The target is a bacterial ribosomal protein S18 acetylase RimI-like enzyme.

Target sequence: MTTLHLLTPADLPTMRAMMALFGRVFDEPETFGAAPPSDAWLAQLLARDTFVALAAVRDGAVVGGLAGYILPKYEQARSEGYIYDLAVDAEHRRQGIATSLIAAMTREARARGAWVVFVQADHGDDPAIALYTGLGTREDVLHFDIPVG

Starting nanobody, numbered sequentially along the chain: QVQLVESGGGLVQAGGSLRLSCAASERSSSIVEMGWFRQAPGKEREFVAAIMLFSDATDYADSVKGRFTISRDNNKNTISLQMNSLKPEDTAVYYCAANELTPDGNIYEIEYHWGQGTQVTVSS

The two are predicted to dock like this:
């Protein structure tokens, strides 16, 4: 049985397991493991209404996850949801886990005032592009990192 | 409880086509995805195709891309699988599947529902 867990400050071990999964799936062990945040940092983050963490759990193990944000907008009294990271363990794919994570995120975003959820995919990430192309309206944009010092 | 009923299986020559259908016994807004799996004798059940019910997004196994098309009949809780250019290796029992996502507090349960299966046989 697979369940999705909307993580709270009480769920730090699950949050850390999800971060480890992201590091493995994205092949970014430095990003997700070299300088882990404190329990206090993660608990504060999980307590915010503007952060959503959903962990897919099977047989006591995190097999997928979604981390996202709720962005209050200024042009109208509404929010947008942003799927920042979405991953499913390779051995658990095509069992509806990614679809369920996205469905749960859209429900959470709607409950928190969002009228749309958006997500980005890198060029060349064909599985992510295929998934998102079916879900929404594609828009091509350029991303820039501007160093802050 | 959601019950899934398949139809449309049968015997066909290689290169031919078949259309499978699957009807869910009742409308449920909690069903987020429906699809098809298949199992050949002595082999593990394998993914074939899926359609997300909140968007009509589709996914296909590499072995069937370009040959199979999954679709949904609006307002009837029915999906179909159009299978073209059939090969002997497509011979299997085809199972309809549905994922139901049920929230309970901070937990969402994913319940999998399976049909009884329909036999597809592709002769050489």
């Amino acid at each position: 049985m697979t369940t999705l867990h909307l993580l709270t400050p009480a769920d730090l071990p699950t949050m850390r397991a999800m971060m480890a999964l992201f590091g493995r799936v994205f092949d970014e062990p430095e990003t997700f493991g070299a300088a882990p945040p404190s329990d206090a940092w993660l608990a504060q983050l999980l307590a915010r209404d503007t952060f959503v963490a959903l962990a897919a759990v099977r047989d006591g193990a995190v097999v997928g996850g979604l981390a996202g944000y709720i962005l209050p907008k200024y042009e109208q009294a509404r929010s947008e949801g942003y799927i920042y990271d979405l991953a499913v363990d390779a051995e658990h794919r095509r069992q509806g886990i990614a679809t369920s994570l996205i469905a749960a995120m859209t429900r959470e975003a709607r409950a928190r005032g969002a009228w749309v959820v958006f997500v980005q995919a890198d060029h060349g990430d064909d599985p992510a592009i295929a998934l998102y192309t079916g879900l929404g309206t594609r828009e091509d944009v350029l991303h820039f990192d501007i160093p802050v010092g | 409880q959601v019950q899934l009923v398949e139809s449309g299986g049968g015997l066909v020559q290689a290169g031919g086509s078949l259309r499978l259908s699957c009807a869910a016994s009742e409308r449920s807004s909690s069903i987020v995805e429906m699809g098809w799996f298949r199992q050949a004798p002595g082999k593990e059940r394998e993914f074939v195709a899926a359609i997300m019910l909140f968007s009509d997004a589709t996914d296909y196994a590499d072995s069937v891309k370009g040959r199979f098309t999954i679709s949904r009949d609006n307002n009837k809780n029915t999906i179909s699988l159009q299978m073209n250019s059939l090969k002997p290796e497509d011979t299997a029992v085809y199972y309809c599947a549905a994922n139901e996502l049920t929230p309970d507090g901070n937990i969402y349960e994913i319940e999998y529902h399976w049909g009884q299966g329909t036999q597809v046989t592709v002769s050489s």

Nothing here is measured; every structure and every effect on binding is a computed prediction.

## Mutant 1: Met52Asn, Asp59Lys

In the binder's CDR2, Met52 rests against target Thr99, Leu131 and Leu135, and Asp59 forms a salt bridge with target Arg94. Is Met52Asn with Asp59Lys an upgrade over the starting design?

Result: No, it is predicted to be a large downgrade, and the start remains the incumbent. No reliable bound structure emerges. Burying a polar amide and setting lysine beside arginine could each be to blame.

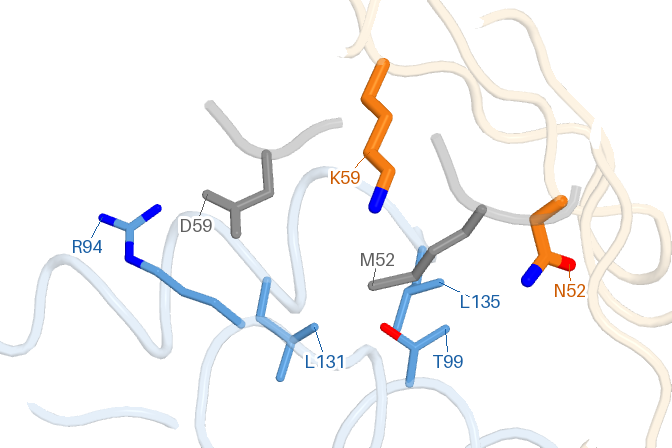
Met52Asn and Asp59Lys (old side chains gray, new orange) with target Arg94, Thr99, Leu131 and Leu135 (blue). Dashes in these pictures mark polar contacts in a single prediction; a bond that most other predictions lack is treated as absent in the text.

## Mutant 2: Asn106Leu, Ile110Met

In CDR3, Asn106 and Ile110 form backbone hydrogen bonds with target strand residues Leu6 and Thr2, respectively. Ile110 also touches target Leu4 and Ser100. How do Asn106Leu and Ile110Met affect binding strength?

Result: Predicted strength increases, making this the incumbent. Both backbone bonds persist, Met110 trades target Leu4 for Gly96 and Ile97, and binder Asn99 gains hydrogen bonds. Methionine's flexible reach or leucine's nonpolar match to target Leu6 may be responsible.

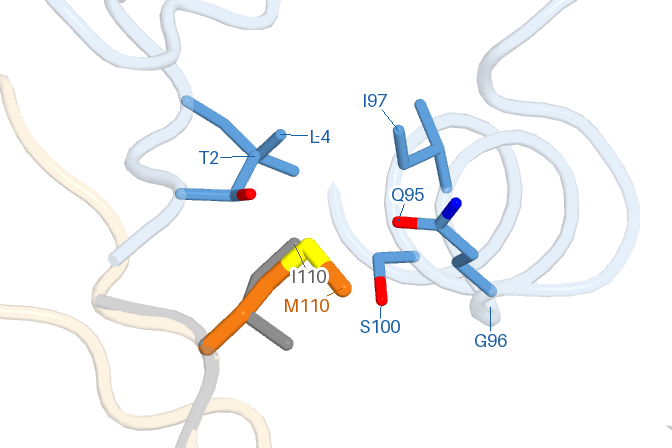
Ile110Met with target Thr2, Leu4, Gly96, Ile97 and Ser100.

## Mutant 3: Ser30Asn, Pro103Leu, Ile107Val

Binder Ser30 has no lasting contact, Pro103 leans on target Arg107, and Ile107 meets target Thr3 and His5. Which direction does binding move with these three mutations?

Result: Nowhere; the prediction stays about flat, and the incumbent stands. Asn30 and Leu103 only graze target Arg107 and Glu108, respectively. Val107 keeps isoleucine's partners, probably because the two are similarly branched.

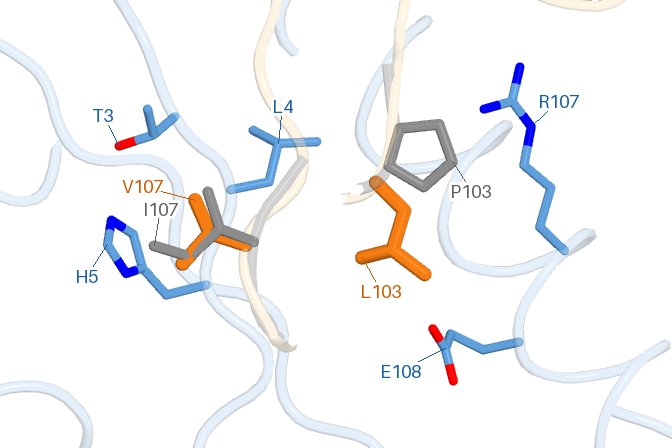
Ile107Val and Pro103Leu with target Thr3, His5, Arg107 and Glu108.

## Mutant 4: Asn99Leu, Asp104Asn, Ile107Val

Binder Asn99 hydrogen-bonds to target Ser100 and the Gly96 backbone, Asp104 has no regular partner, and Ile107 touches target Thr3 and His5. Do these mutations help or hurt?

Result: They help predicted binding, and all three join the incumbent. Leu99 lies against target Gly96, Asn104 stays free, and Val107 keeps only target Thr3. Leucine may cost less to remove from water than asparagine, but no mutation's share is isolated.

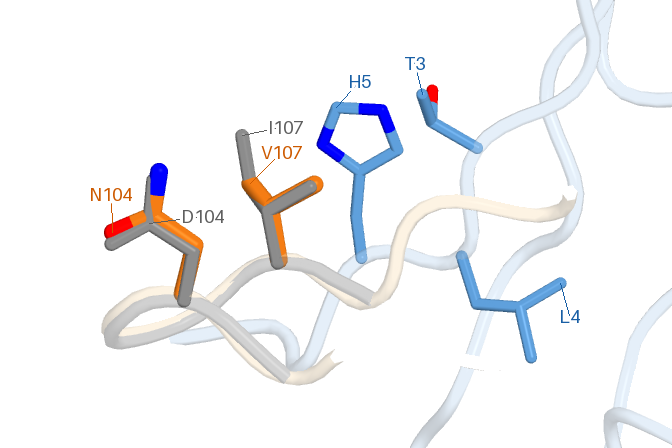
Ile107Val and Asp104Asn with target Thr3, Leu4 and His5.

## Mutant 5: Ala57Gln, Pro103Phe

Binder Ala57 sits against target Gly134 and Leu135, and Pro103 against target Arg107. Briefly, what do Ala57Gln and Pro103Phe do to binding?

Result: They impair it in the model and are dropped. Gln57 hydrogen-bonds to the target backbone at Ala130 and Gly134, but Phe103 finds no stable contact, and binder Leu106 lets go of target Leu6. Removing proline may, in this combination, shift CDR3.

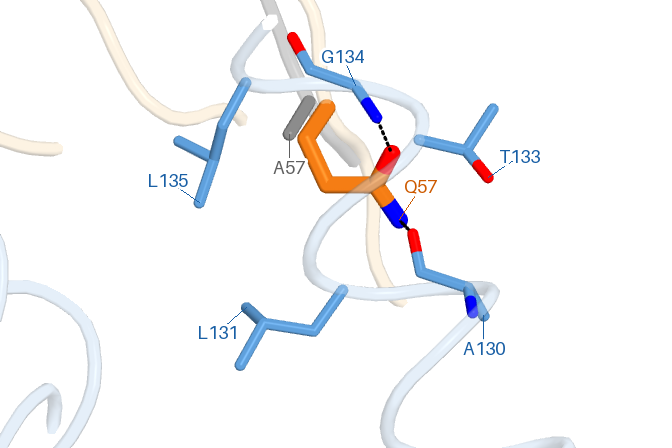
Ala57Gln with target Ala130, Leu131, Gly134 and Leu135.

## Mutant 6: Tyr108Asp, Tyr112Glu

Binder Tyr108 pairs backbones with target Leu4, lies against target Leu4, Ala104 and Arg107, and hydrogen-bonds to target Glu108. Binder Tyr112 touches target Gln95. Does this doubly acidic mutant gain or lose affinity?

Result: It loses much predicted affinity, so the incumbent holds. Asp108 forms a salt bridge with target Arg107 but gives up Ala104 and Glu108, while binder Glu112 scarcely reaches target Gln95. One charge pair apparently cannot replace two aromatic rings.

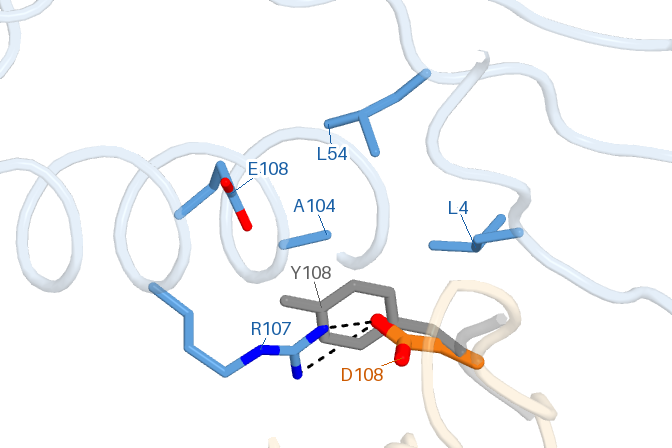
Tyr108Asp with target Leu4, Ala104, Arg107 and Glu108.

## Mutant 7: Leu101Phe

Binder Leu101 fits between Leu4 on the target's strand and Ser100 and Ala104 on its helix. Is Leu101Phe an upgrade?

Result: No, it is a large predicted downgrade and is discarded. The ring reaches target Ala103 but leaves Leu4, and binder Val32 and Phe54 each lose a helix contact. Phenylalanine is probably too bulky here.

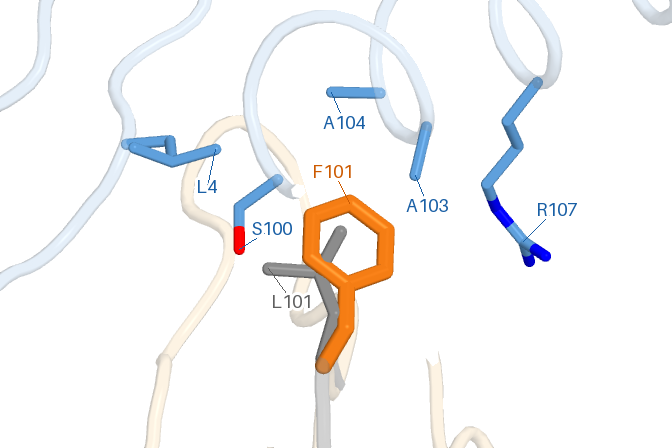
Leu101Phe with target Leu4, Ser100, Ala103 and Ala104.

## Mutant 8: Leu101Asn

The incumbent's Leu101 still spans target Leu4, Ser100 and Ala104. What is the impact of Leu101Asn on binding strength?

Result: Modelled strength decreases, so leucine stays. Asn101 hydrogen-bonds to target Ser100 but loses Leu4 and Ala104, suggesting that nonpolar packing is worth more here than the new bond.

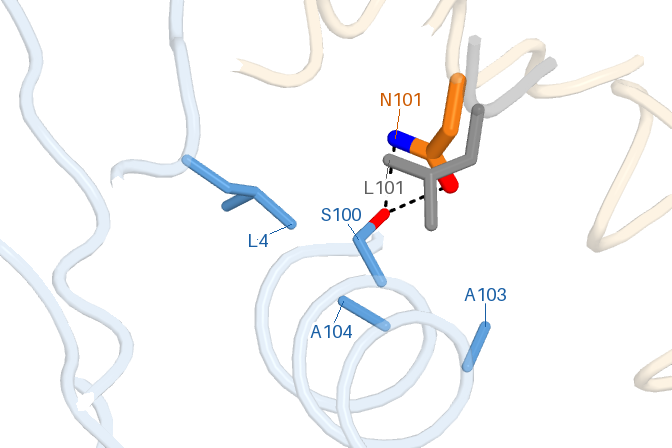
Leu101Asn with target Leu4, Ser100 and Ala104.

## Mutant 9: Asp59Tyr

Binder Asp59 pairs its negative charge with target Arg94. Which way does binding move with Asp59Tyr?

Result: Downward, by prediction, and aspartate stays. Tyr59 rests on target Arg94 and hydrogen-bonds to target Thr99. That seemingly fails to repay the loss of both the salt bridge and binder Tyr60's backbone bond to that arginine.

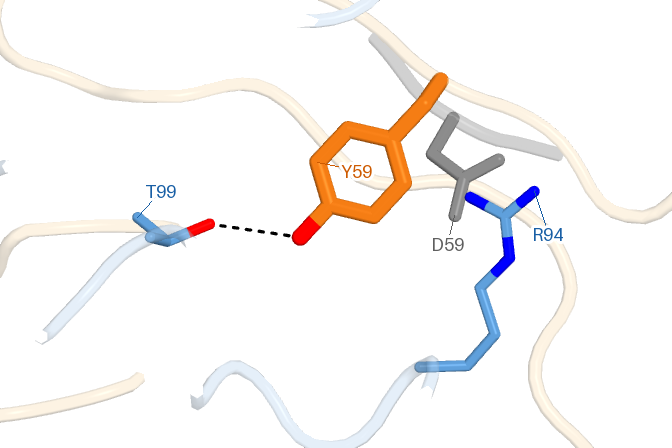
Asp59Tyr with target Arg94 and Thr99.

## Mutant 10: Tyr108Arg

Binder Tyr108 links the target's strand at Leu4 to its helix at Ala104, Arg107 and Glu108. Does Tyr108Arg help or hurt?

Result: It hurts predicted binding badly and is dropped. The backbone bond survives, but the ring's contacts vanish and the new positive charge sits near target Arg107, probably adding repulsion.

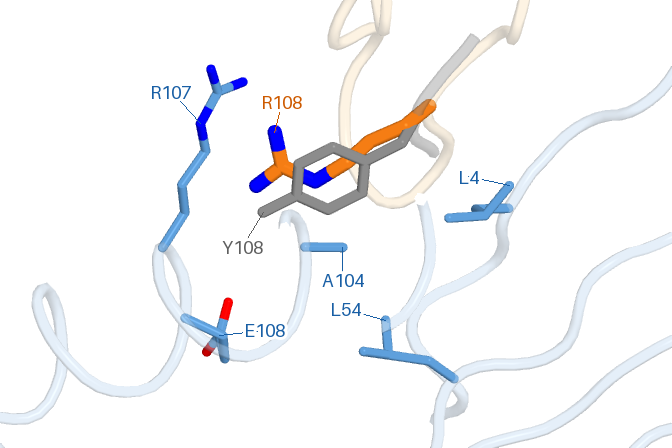
Tyr108Arg with target Leu4, Ala104, Arg107 and Glu108.

## Mutant 11: Asp59Glu, Leu101Lys, Leu106Gly

Binder Asp59 pairs with target Arg94, Leu101 meets target Leu4, Ser100 and Ala104, and Leu106 holds target Leu6. In short, what do these three mutations do to binding?

Result: They are predicted to impair it severely, and none is kept. The model cannot place the binder reliably, so there are no contacts to read. Burying lysine's charge and loosening CDR3 with glycine are plausible causes.

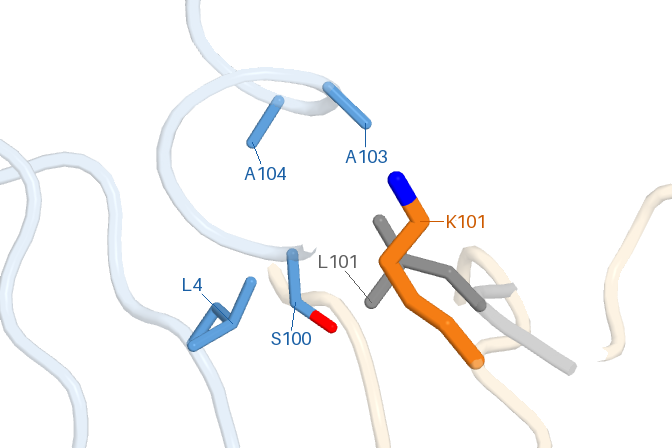
Leu101Lys with target Leu4, Ser100, Ala103 and Ala104.

## Mutant 12: Tyr108Ile, Met110Trp

Binder Tyr108 contacts target Leu4, Ala104, Arg107 and Glu108, while Met110 contacts target Thr2, Gly96, Ile97 and Ser100. Does this mutant gain or lose affinity?

Result: It loses heavily in computed affinity, leaving the incumbent in place. Ile108 retains only target Leu4. Trp110 hydrogen-bonds to target Ser100 but loses the backbone bond to target Thr2. Isoleucine may be too short, tryptophan too large, or both.

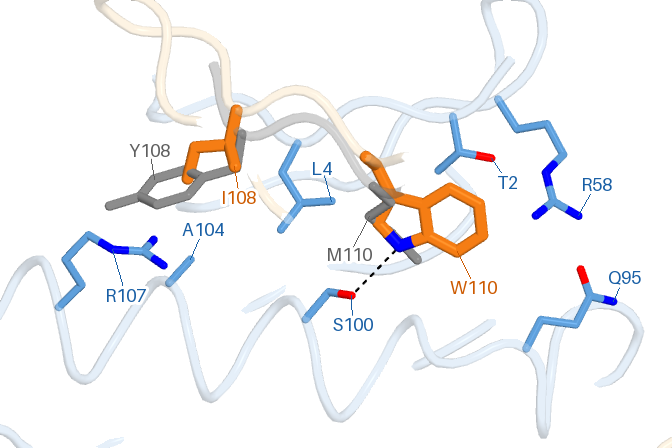
Met110Trp and Tyr108Ile with target Thr2, Leu4, Ser100, Ala104 and Arg107.

## Mutant 13: Glu33Gln

In CDR1, Glu33 touches and hydrogen-bonds to target Thr99. Is Glu33Gln an upgrade over the incumbent?

Result: No, it is a predicted sideways move, and glutamate stays. Gln33 makes the same contacts, so the charge appears dispensable.

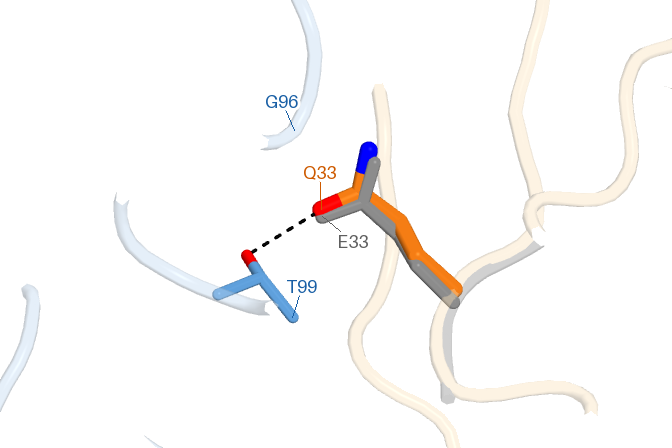
Glu33Gln with target Gly96 and Thr99.

## Mutant 14: Glu33Gln, Ser55Tyr, Asp59Tyr

Binder Ser55 hydrogen-bonds to the target's Gly134 backbone and touches its Leu135. Binder Glu33 and Asp59 engage target Thr99 and Arg94, respectively. How do these mutations affect binding strength?

Result: Expected strength decreases, and the incumbent stands. Tyr55 loses serine's hydrogen bond, and Tyr59 leaves target Arg94 for Thr99 and Leu131. Since Asp59Tyr hurts alone and Glu33Gln does not, the lost salt bridge could explain this; Ser55Tyr's share is unknown.

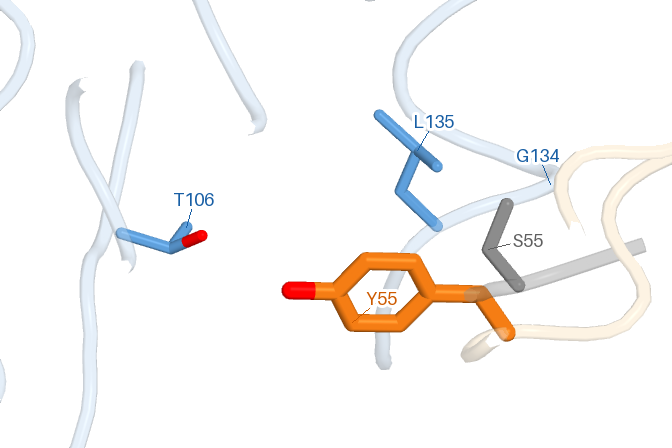
Ser55Tyr with target Thr106, Gly134 and Leu135.

## Mutant 15: Ser55Gly

Binder Ser55 meets a target helix at Gly134 and Leu135. Which direction does binding move with Ser55Gly?

Result: Upward in the prediction, making this the incumbent. Gly55 only brushes those residues, but binder Asp56 gains a backbone-to-backbone hydrogen bond with target Gly134. Glycine's freedom of rotation probably lets CDR2 settle into this arrangement.

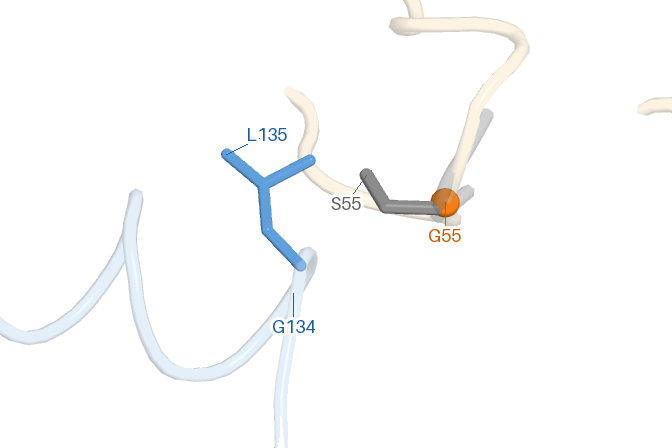
Ser55Gly with target Gly134 and Leu135.

## Mutant 16: Pro103Val, Glu109Pro

Binder Pro103 leans on target Arg107, and Glu109 skims target Met1, Thr2 and Thr3. Do Pro103Val and Glu109Pro help or hurt?

Result: Neither; predicted binding is about the same, and the incumbent remains. Val103 makes no lasting contact, and Pro109 grazes target Thr2 and Thr3. Both side chains seem peripheral.

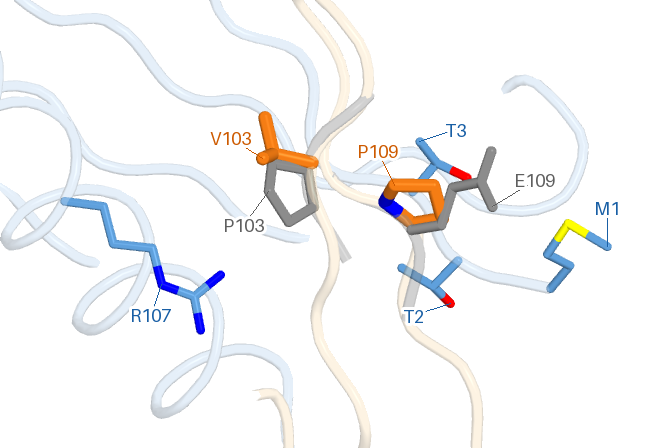
Glu109Pro and Pro103Val with target Met1, Thr2, Thr3 and Arg107.

## What this target wants

Mutant 15 is the best overall, with a confidently modelled interface and far better predicted binding than the start. It carries Ser55Gly, Asn99Leu, Asp104Asn, Asn106Leu, Ile107Val and Ile110Met.

Final sequence: QVQLVESGGGLVQAGGSLRLSCAASERSSSIVEMGWFRQAPGKEREFVAAIMLFGDATDYADSVKGRFTISRDNNKNTISLQMNSLKPEDTAVYYCAALELTPNGLVYEMEYHWGQGTQVTVSS

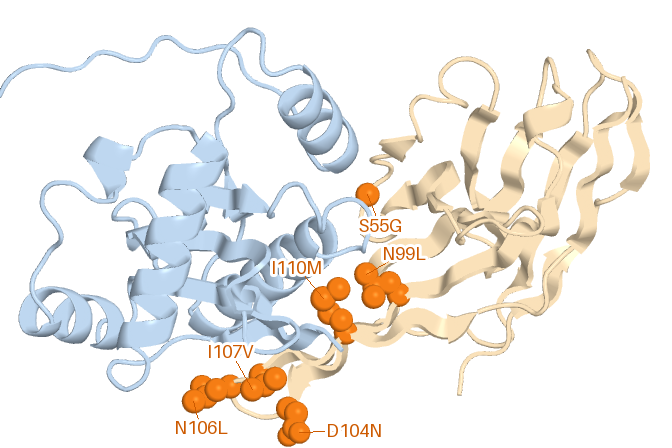
The final complex, with the target pale blue, the binder pale orange and side chains changed from the start as orange spheres.

The predictions favor a CDR3 whose backbone at 106, 108 and 110 pairs with target Leu6, Leu4 and Thr2. They favor tyrosine at binder 108 and a medium-sized nonpolar leucine at 101, both spanning strand and helix. Binder Leu99, Leu106 and Met110 add nonpolar contact, though each is supported only in combination.

In CDR2, they favor aspartate at 59 opposite target Arg94, glycine at 55 beside target Gly134, and keeping Met52 and Phe54 against target Leu135. Binder 33 accepts glutamate or glutamine, and 30, 107 and 109 appear tolerant, while results at 103 are mixed.

They disfavor bulky or polar residues at binder 101, charged ones at 108, tyrosine at 59, and combinations that break the backbone pairing with the target's strand.